# Side-chain swaps in an antibody Fv against a Crateriforma WYL domain-containing protein

The target is a WYL domain-containing protein from Crateriforma.

Target sequence: MTERELKRMRSLLMKASDPDRYAARIQYIDADGKVTDRIISPIRMTTPTTVRALCLQREEVRQFRLASIRTIELVPAHEVTMGRESEW

Starting Fv, numbered sequentially along each chain: VH: EVQLVESGGGLVQPGGSLRLSCAASGYIFSDDEMHWVRQAPGKGLEWIGGINPGGDYTIFSPKFKGRFTISADTSKNTAYLQMNSLRAEDTAVYYCARESDTPPFAYWGQGTLVTVSS VL: DIQMTQSPSSLSASVGDRVTITCRASSSDYRLVVHWYQQKPGKAPKLLIYSTSRLQSGVPSRFSGSRSGTDFTLTISSLQPEDFATYYCQQDLSTSTFGQGTKVEIK

The two are predicted to dock like this:
């Protein structure tokens, strides 16, 4: 992962960290090498290459390695938080 | 097996300084955050701050920023809490606790007592 | 910084009672999760519930956690003699904050 790619990833994660406006849809490579689709709400960077985020499908806060994110896309918060609110 | 052992507590005069250590074993030290939590006698738990040793990244309760610092030495698998300008109100048992993804904060040390008294 | 207001500060209950302890967060952020701890005198806190509603391994199923809006609740469905302890909630969204604690005394 190049420094340019890393900076772009951090910028998108920062934008997605506004829970009133966005979440991030990612393709994430898990420990088994399998690609999984996740919707995350980033909270904070924990290192220059890892981010703490809520995974909305799993309702878990965990660390995500930026190098394991294959794709990232901003998603309007309204589209994902509506399902979350019904589970409260 | 995950094990956390605090040390460095003791009696110190007001205005003094003390460095606490948290020796960690049984996991990859640089992968998880280490946090410091204190508890004054007969009082509740109070979060001080944490560090990710892999990135040397710290986060603090606003109450403690400036007087306390947190550091880590990955070659020794040890986190440190440096406490300066100590006051009587800093008398407490100091715990370290590991935050991993699942479950977070499942492992705590036994605590080390710091007494700030004339 | 997110405040957690825990109530009650203490309670007395009998074996078999249903006990509820509440923490109210000063933030409505949906990403908030709360962890619950049991602490006995002279011991480190023991994790009971994490991420609001997930039961920690080895913890009896009489303990449960839930959320409604900004209120987070720990429930003990049938209080046992070994549940005499102090209980704390903790939020850890970005920084972390504990509630003030609830001392549970068995009558």
């Amino acid at each position: 992962m190049t420094e340019r790619e890393l900076k772009r990833m951090r910028s998108l994660l920062m934008k997605a960290s506004d829970p009133d406006r966005y979440a991030a849809r990612i393709q994430y490579i898990d420990a088994d090498g399998k690609v999984t689709d996740r919707i995350i709400s980033p909270i904070r960077m924990t290192t220059p290459t890892t981010v703490r985020a809520l995974c909305l499908q799993r309702e878990e806060v965990r660390q995500f390695r930026l190098a394991s994110i294959r794709t990232i896309e901003l998603v309007p918060a309204h589209e994902v938080t509506m399902g979350r609110e019904s589970e409260w | 097996e995950v094990q956390l052992v605090e040390s460095g507590g003791g009696l110190v005069q007001p205005g003094g300084s003390l460095r606490l250590s948290c020796a960690a074993s049984g996991y990859i030290f640089s992968d998880d955050e280490m946090h410091w939590v204190r508890q004054a006698p007969g009082k509740g738990l109070e979060w001080i701050g944490g560090i990710n040793p892999g990135g040397d990244y710290t986060i603090f309760s606003p109450k403690f920023k400036g007087r306390f610092t947190i550091s880590a030495d990955t070659s020794k698998n040890t986190a440190y809490l440096q406490m300066n300008s100590l006051r009587a109100e800093d008398t407490a048992v100091y715990y370290c606790a590991r935050e991993s993804d699942t479950p977070p904060f499942a492992y705590w040390g036994q605590g080390t007592l710091v007494t700030v008294s004339s | 910084d997110i405040q957690m207001t825990q109530s009650p500060s203490s309670l007395s209950a009998s074996v078999g009672d249903r006990v509820t302890i509440t923490c109210r967060a000063s933030s409505s952020d949906y990403r908030l999760v709360v962890h619950w701890y049991q602490q006995k005198p002279g011991k480190a806190p023991k994790l009971l519930i994490y991420s609001t509603s997930r039961l920690q391994s080895g913890v009896p199923s009489r303990f449960s956690g839930s959320r409604s809006g900004t209120d987070f609740t720990l429930t003990i469905s049938s209080l046992q003699p070994e549940d005499f302890a102090t209980y704390y909630c903790q939020q850890d969204l970005s920084t972390s904050t504990f509630g003030q604690g609830t001392k549970v005394e068995i009558k």

All structures and binding effects described here are predicted by computation, and none has been measured.

## Heavy CDR-H2 and the light-chain loops

Trial 1 makes the swap heavy p.Gly55Glu in CDR-H2, where the glycine lightly brushes target Thr47 and Pro48. The variant is a poorer predicted binder than the starting design, which remains the reference, the design on which further swaps are made. No reliable bound arrangement emerges, so the contacts cannot explain the loss.

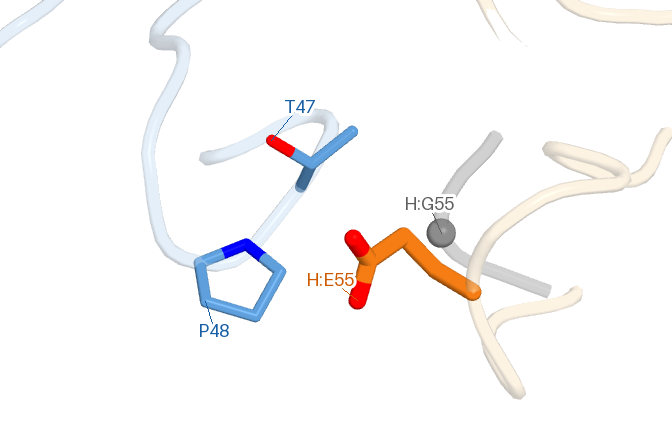
Heavy p.Gly55Glu beside target Thr47 and Pro48, with the old side chain in gray, the new one in orange and target residues in blue. These views use one predicted model apiece and draw its polar contacts as dashes; the discussion ignores those that don't recur across predictions.

Trial 2 tests light p.Asp92Asn in CDR-L3. The aspartate holds target Arg52 through a salt bridge and a backbone hydrogen bond. This design is predicted to bind more tightly and becomes the reference. Asparagine keeps the backbone bond and gives up the salt bridge. Elsewhere, heavy Asp101 gains a salt bridge with target Arg62 and heavy Thr102 a hydrogen bond to target Glu60, although light Arg54 now lies near the like charge of target Arg58. A negative charge at light position 92 thus seems dispensable, and the benefit may come from a better seating of CDR-H3.

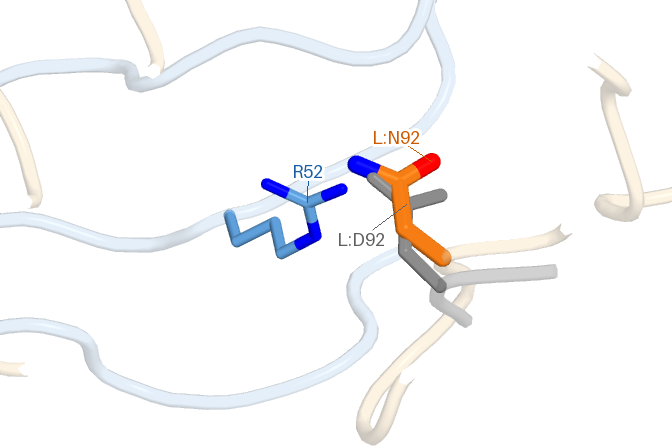
Light p.Asp92Asn next to target Arg52.

Trial 3 combines heavy p.Tyr57Val, light p.Val34Ala and light p.Arg54His. Heavy Tyr57 lies against target Thr46, Thr47 and Pro48, while light Val34 has no lasting target contact. Light Arg54, in CDR-L2, bonds to the backbone of target Arg58 and forms a salt bridge with target Glu60. Predicted binding is weaker, and the swaps are dropped. Heavy Val57 reaches only target Thr46, light Ala34 stays out of contact, and light His54 keeps both partners without the salt bridge. Light Leu93 also loses its backbone bond to target Arg52. Removing the aromatic ring is a plausible cost, but its effect is not isolated.

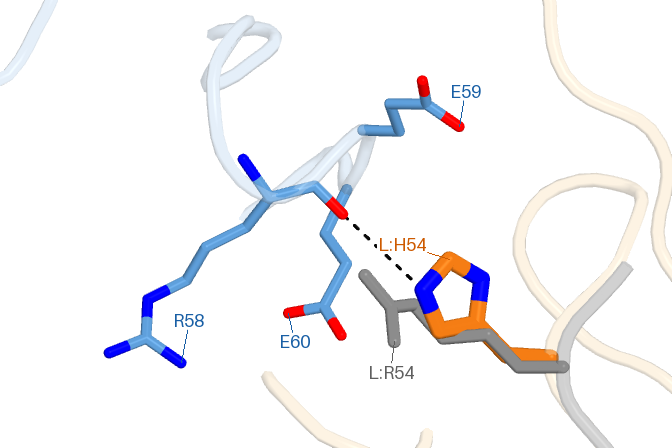
Light p.Arg54His with target Arg58, Glu59 and Glu60.

Trial 4 introduces heavy p.Asn52Trp, light p.Tyr30Phe and light p.Ser94Asp. Heavy Asn52 rests on target Thr46 and Thr47 and hydrogen-bonds to target Gln63. Light Tyr30, in CDR-L1, covers target Pro19, Ser41, Leu54, Leu56 and Thr81, bonding to Ser41 and, through its own backbone, to target Arg84. The backbone of light Ser94 bonds to target Arg44.

The result is a far poorer predicted binder, so the reference stands. The Fv shifts on the target, with heavy Trp52 now against target Thr50, Gln63 and Arg65. Light Phe30 lacks the bond to target Ser41 and leaves both leucines. Light Asp94 gains a salt bridge with target Arg44, while heavy Glu33 trades that arginine for target Arg52. The bulky indole, the missing hydroxyl or the competing acid could each drive the rearrangement.

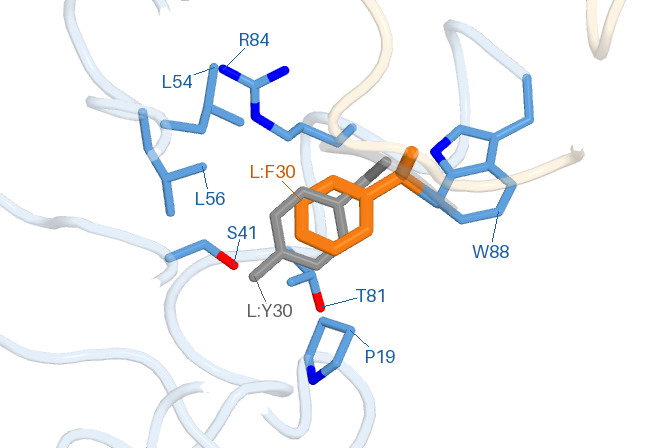
Light p.Tyr30Phe among target Pro19, Ser41, Leu54, Leu56, Thr81 and Arg84.

Trial 5 brings together heavy p.Tyr57Phe, light p.Asn92Tyr and light p.Ser94Ile. Heavy Tyr57 spans target Thr46 to Pro48, and the backbones of light Asn92 and Ser94 bond to target Arg52 and Arg44, respectively. The combination is a better predicted binder, and all three swaps enter the reference. Light Tyr92 retains the backbone bond, lies against target Arg52 and hydrogen-bonds to target Arg44. Heavy Phe57 still meets both threonines, while light Ile94 only grazes the target. Tyrosine suits arginines because it offers a flat ring and a polar tip. That may outweigh the losses, which include the salt bridge from heavy Glu99 to target Arg52 and the bond from heavy Thr102 to target Glu60.

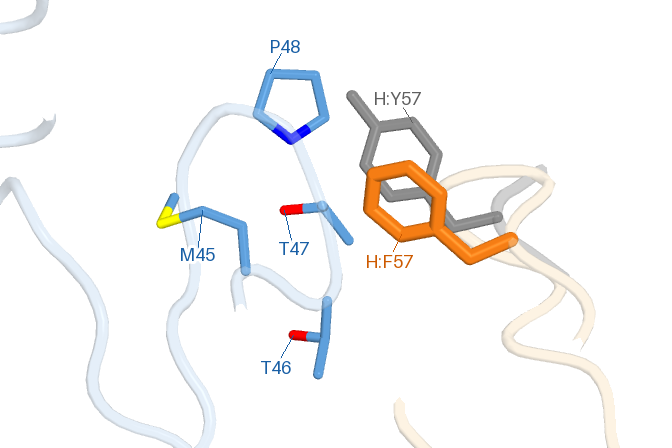
Heavy p.Tyr57Phe alongside target Met45, Thr46, Thr47 and Pro48.

Trial 6 applies light p.Tyr92Asn alone, reversing the swap that placed a ring against target Arg52 and a hydrogen bond on target Arg44. The revertant is predicted to bind more weakly, and tyrosine stays. Asparagine keeps only the backbone bond, and neighboring light Leu93 loses its own bond to target Arg52. The heavy Glu99 salt bridge returns but evidently does not compensate. This comparison isolates light Tyr92 as a contributor to the preceding gain.

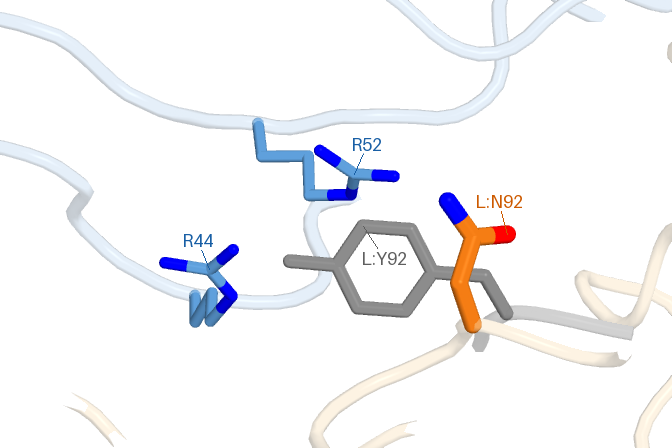
Light p.Tyr92Asn with target Arg44 and Arg52.

Trial 7 comprises heavy p.Asn52His, heavy p.Ile59Glu and light p.Ser51Lys. Heavy Asn52 now only skims target Thr46, Thr47 and Gln63, heavy Ile59 leans on target Arg44, and light Ser51 has marginal contact with target Glu59 and Glu60. Predicted binding is much weaker, leaving the reference unchanged. The variant cannot be placed on the target with confidence, so the cause is unresolved. Both new charges look complementary to nearby target residues, but that is not enough in this combination.

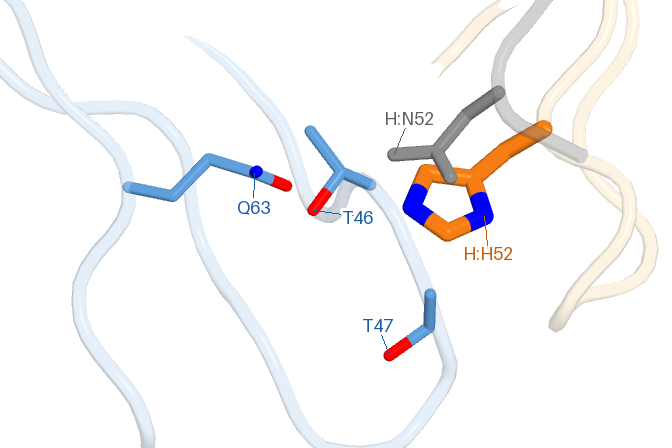
Heavy p.Asn52His near target Thr46, Thr47 and Gln63.

## The CDR3 loops and heavy CDR-H1

Trial 8 examines heavy p.Thr102Arg in CDR-H3, where the threonine just reaches target Glu60. The variant is predicted to bind about as tightly as the reference and is not adopted. Arginine forms a salt bridge with target Glu60 but also approaches target Arg58. Attraction and repulsion may roughly cancel on this patch of mixed charge.

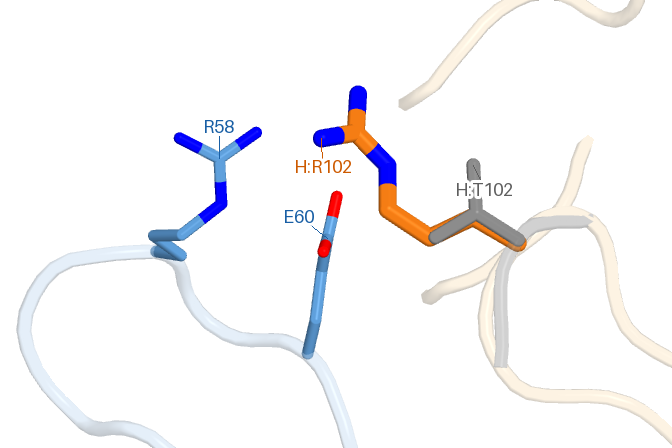
Heavy p.Thr102Arg beside target Arg58 and Glu60.

Trial 9 makes light p.Leu93Ile in CDR-L3. The leucine sits against target Ile43, and its backbone bonds to target Arg52. A far poorer predicted binder results, and leucine is retained. Isoleucine makes only glancing contact with target Ile43, Arg44 and Arg52, and light Arg31 loses its bond to the backbone of target Ser17. Heavy Glu99 again regains its salt bridge without rescuing the design. Leucine and isoleucine are isomers, so shape is the likely issue: branching nearer the backbone may spoil both the packing and the position of the loop.

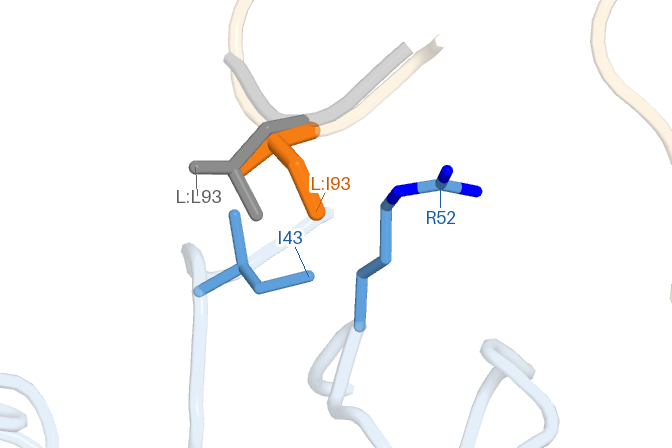
Light p.Leu93Ile with target Ile43 and Arg52.

Trial 10 tests heavy p.Ile28Thr at a CDR-H1 position with no persistent target contact. Predicted binding is essentially unchanged, and the reference keeps isoleucine. Threonine also stays clear of the target, which probably explains the tolerance. The backbone bond from heavy Asp31 to target Gln63 disappears at little apparent cost.

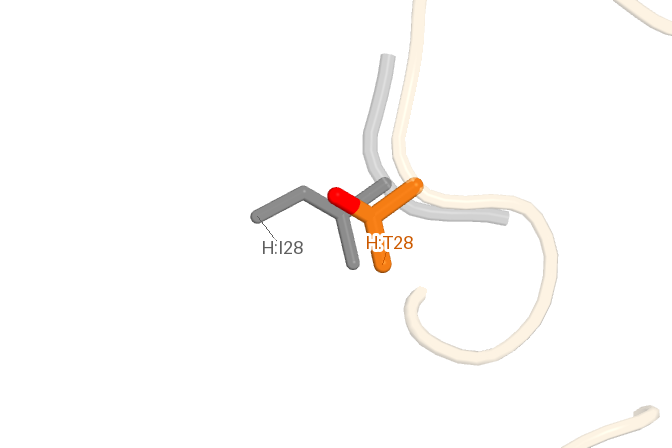
Heavy p.Ile28Thr, with no target residue near enough to be drawn.

## Light CDR-L1, light CDR-L2 and heavy CDR-H2

Trial 11 joins heavy p.Ile59Val, light p.Arg31Tyr and light p.Arg54Phe. Heavy Ile59 contacts target Arg44, and light Arg54 engages target Arg58 and Glu60. Light Arg31 bonds to the backbones of target Ser17 and Pro42 while nestling among target Pro19, Ser41, Ile43 and Leu54. This design is predicted to bind far more weakly and is set aside. It yields no dependable model of the complex. Tyrosine is unlikely to reproduce the way arginine donates hydrogen bonds to separate stretches of backbone, although the other swaps may share the blame.

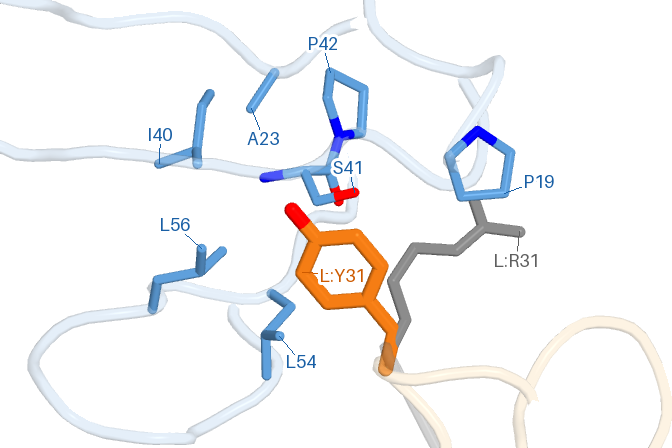
Light p.Arg31Tyr, laid onto the earlier design's pose, near target Pro19, Ser41, Pro42 and Leu54.

Trial 12 introduces light p.Tyr30Pro. The tyrosine hydrogen-bonds to target Ser41 and covers the largely nonpolar patch of target Pro19, Leu54, Leu56 and Thr81. The variant is a poorer predicted binder, so the reference holds. Proline touches only target Pro19. Its compact ring probably cannot span the patch, and it has no hydroxyl to offer the serine.

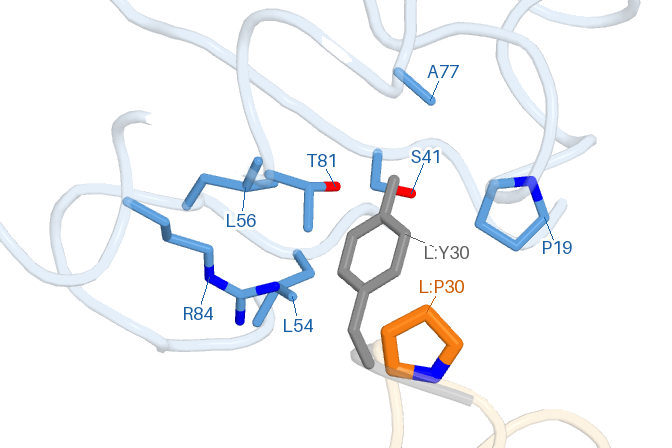
Light p.Tyr30Pro among target Pro19, Ser41, Leu54, Leu56 and Thr81.

Trial 13 combines heavy p.Asn52Leu, light p.Val33His and light p.Tyr92Glu. Heavy Asn52 lies loosely by target Thr46, Thr47 and Gln63, as does light Val33 by target Leu54, Glu59 and Val61. Light Tyr92 engages target Arg44 and Arg52. Predicted binding weakens sharply, and none of the swaps is kept. With no trustworthy placement, the new contacts are unknown. A cost from removing light Tyr92 would agree with trial 6, but its share cannot be separated here.

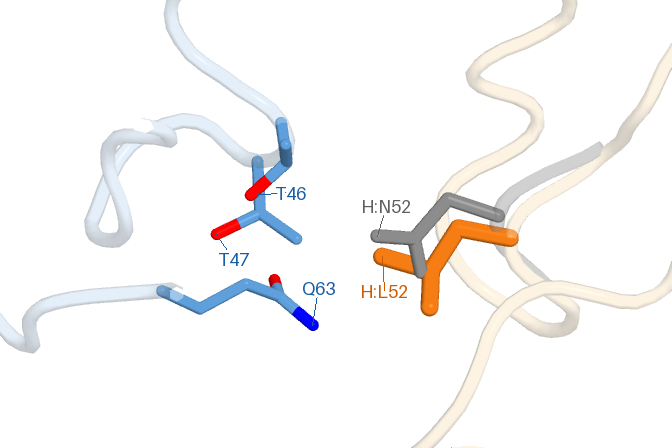
Heavy p.Asn52Leu, overlaid on the earlier design's pose, with target Thr46, Thr47 and Gln63.

Trial 14 makes heavy p.Ile59Gln, light p.Tyr30Ala and light p.Leu93Tyr. On the target, the original residues meet Arg44, the patch around Ser41 and Leu54, and Ile43 with Arg52, respectively. The variant is a much poorer predicted binder and is discarded. Its binding mode is uncertain. Single swaps at light positions 30 and 93 were each unfavorable, so disrupted packing at both is a reasonable inference.

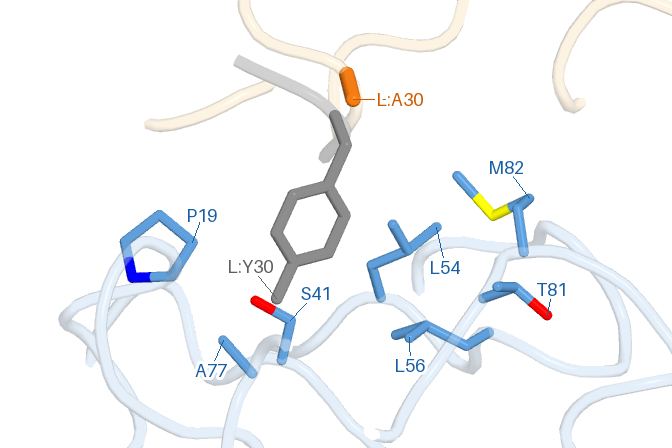
Light p.Tyr30Ala with target Pro19, Ser41, Leu54, Leu56 and Thr81.

Trial 15 groups heavy p.Asn52His, heavy p.Gly55Glu and light p.Arg54His. Heavy Asn52 and Gly55 graze target Thr46 and Thr47, and the asparagine also skims target Gln63. Light Arg54 pairs with target Glu60 and bonds to the backbone of target Arg58, close to that residue's positive charge. The design is predicted to bind more tightly and becomes the reference.

Heavy Glu55 settles against target Thr47 and Pro48, while heavy His52 remains peripheral. Light His54 keeps the backbone bond and the contact with target Glu60, shedding both the salt bridge and the like-charge pairing. Heavy Thr102 gains hydrogen bonds to target Glu60 and Arg62, and light Val33 closes onto target Val61. Added packing and reduced repulsion may both help. Each swap appeared earlier in a poorer predicted binder, heavy p.Gly55Glu on its own, so their value appears to depend on the surrounding sequence.

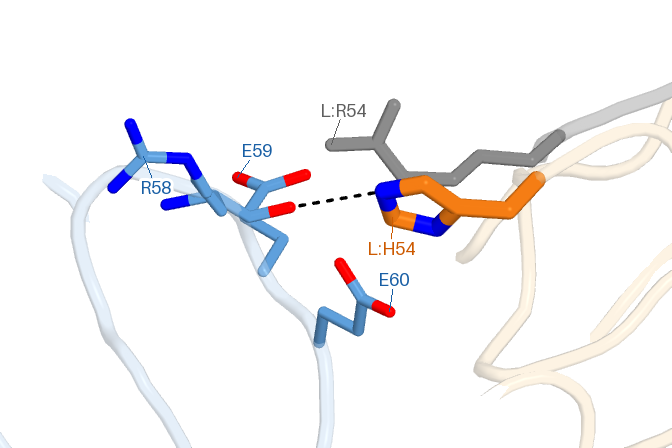
Light p.Arg54His beside target Arg58, Glu59 and Glu60.

## The interface as a whole

The design from trial 15 is the best overall, a far better predicted binder than the start, with a confidently modelled interface. It carries heavy p.Asn52His, p.Gly55Glu and p.Tyr57Phe, and light p.Arg54His, p.Asp92Tyr and p.Ser94Ile.

Final Fv: VH: EVQLVESGGGLVQPGGSLRLSCAASGYIFSDDEMHWVRQAPGKGLEWIGGIHPGEDFTIFSPKFKGRFTISADTSKNTAYLQMNSLRAEDTAVYYCARESDTPPFAYWGQGTLVTVSS VL: DIQMTQSPSSLSASVGDRVTITCRASSSDYRLVVHWYQQKPGKAPKLLIYSTSHLQSGVPSRFSGSRSGTDFTLTISSLQPEDFATYYCQQYLITSTFGQGTKVEIK

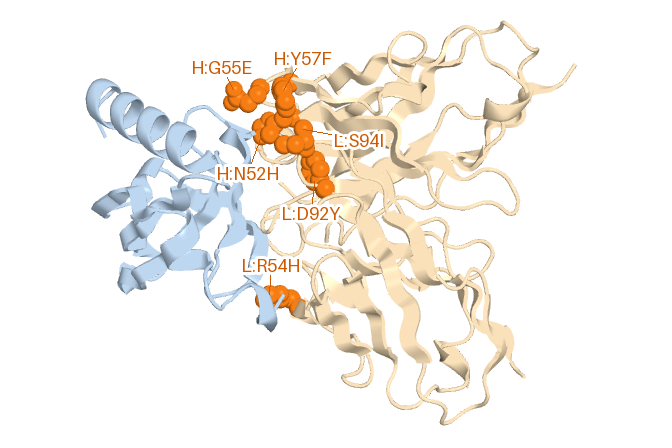
The whole final complex, with the target in pale blue, the binder in pale orange and side chains that differ from the start as orange spheres.

The predictions favor an interface anchored by the light chain. Single swaps give the clearest support to light Tyr30 on the nonpolar patch beside target Ser41, light Tyr92 at target Arg44 and Arg52, and light Leu93 against target Ile43. Light Arg31, bonded to the target backbone, also appears worth preserving, though it was changed only in combination.

On the heavy chain, the favored model pairs the acids Glu33 and Asp101 with target Arg44 and Arg62, and retains an aromatic ring at position 57 and isoleucine at 59. Heavy His52, heavy Glu55 and light His54 are supported only as a set. The predictions argue against shrinking light Tyr30 or Tyr92, altering the branching of light Leu93, or relying on an added salt bridge where the target's charges are mixed. They favor side chains that combine a close fit with hydrogen bonding, even at the price of a charge pair.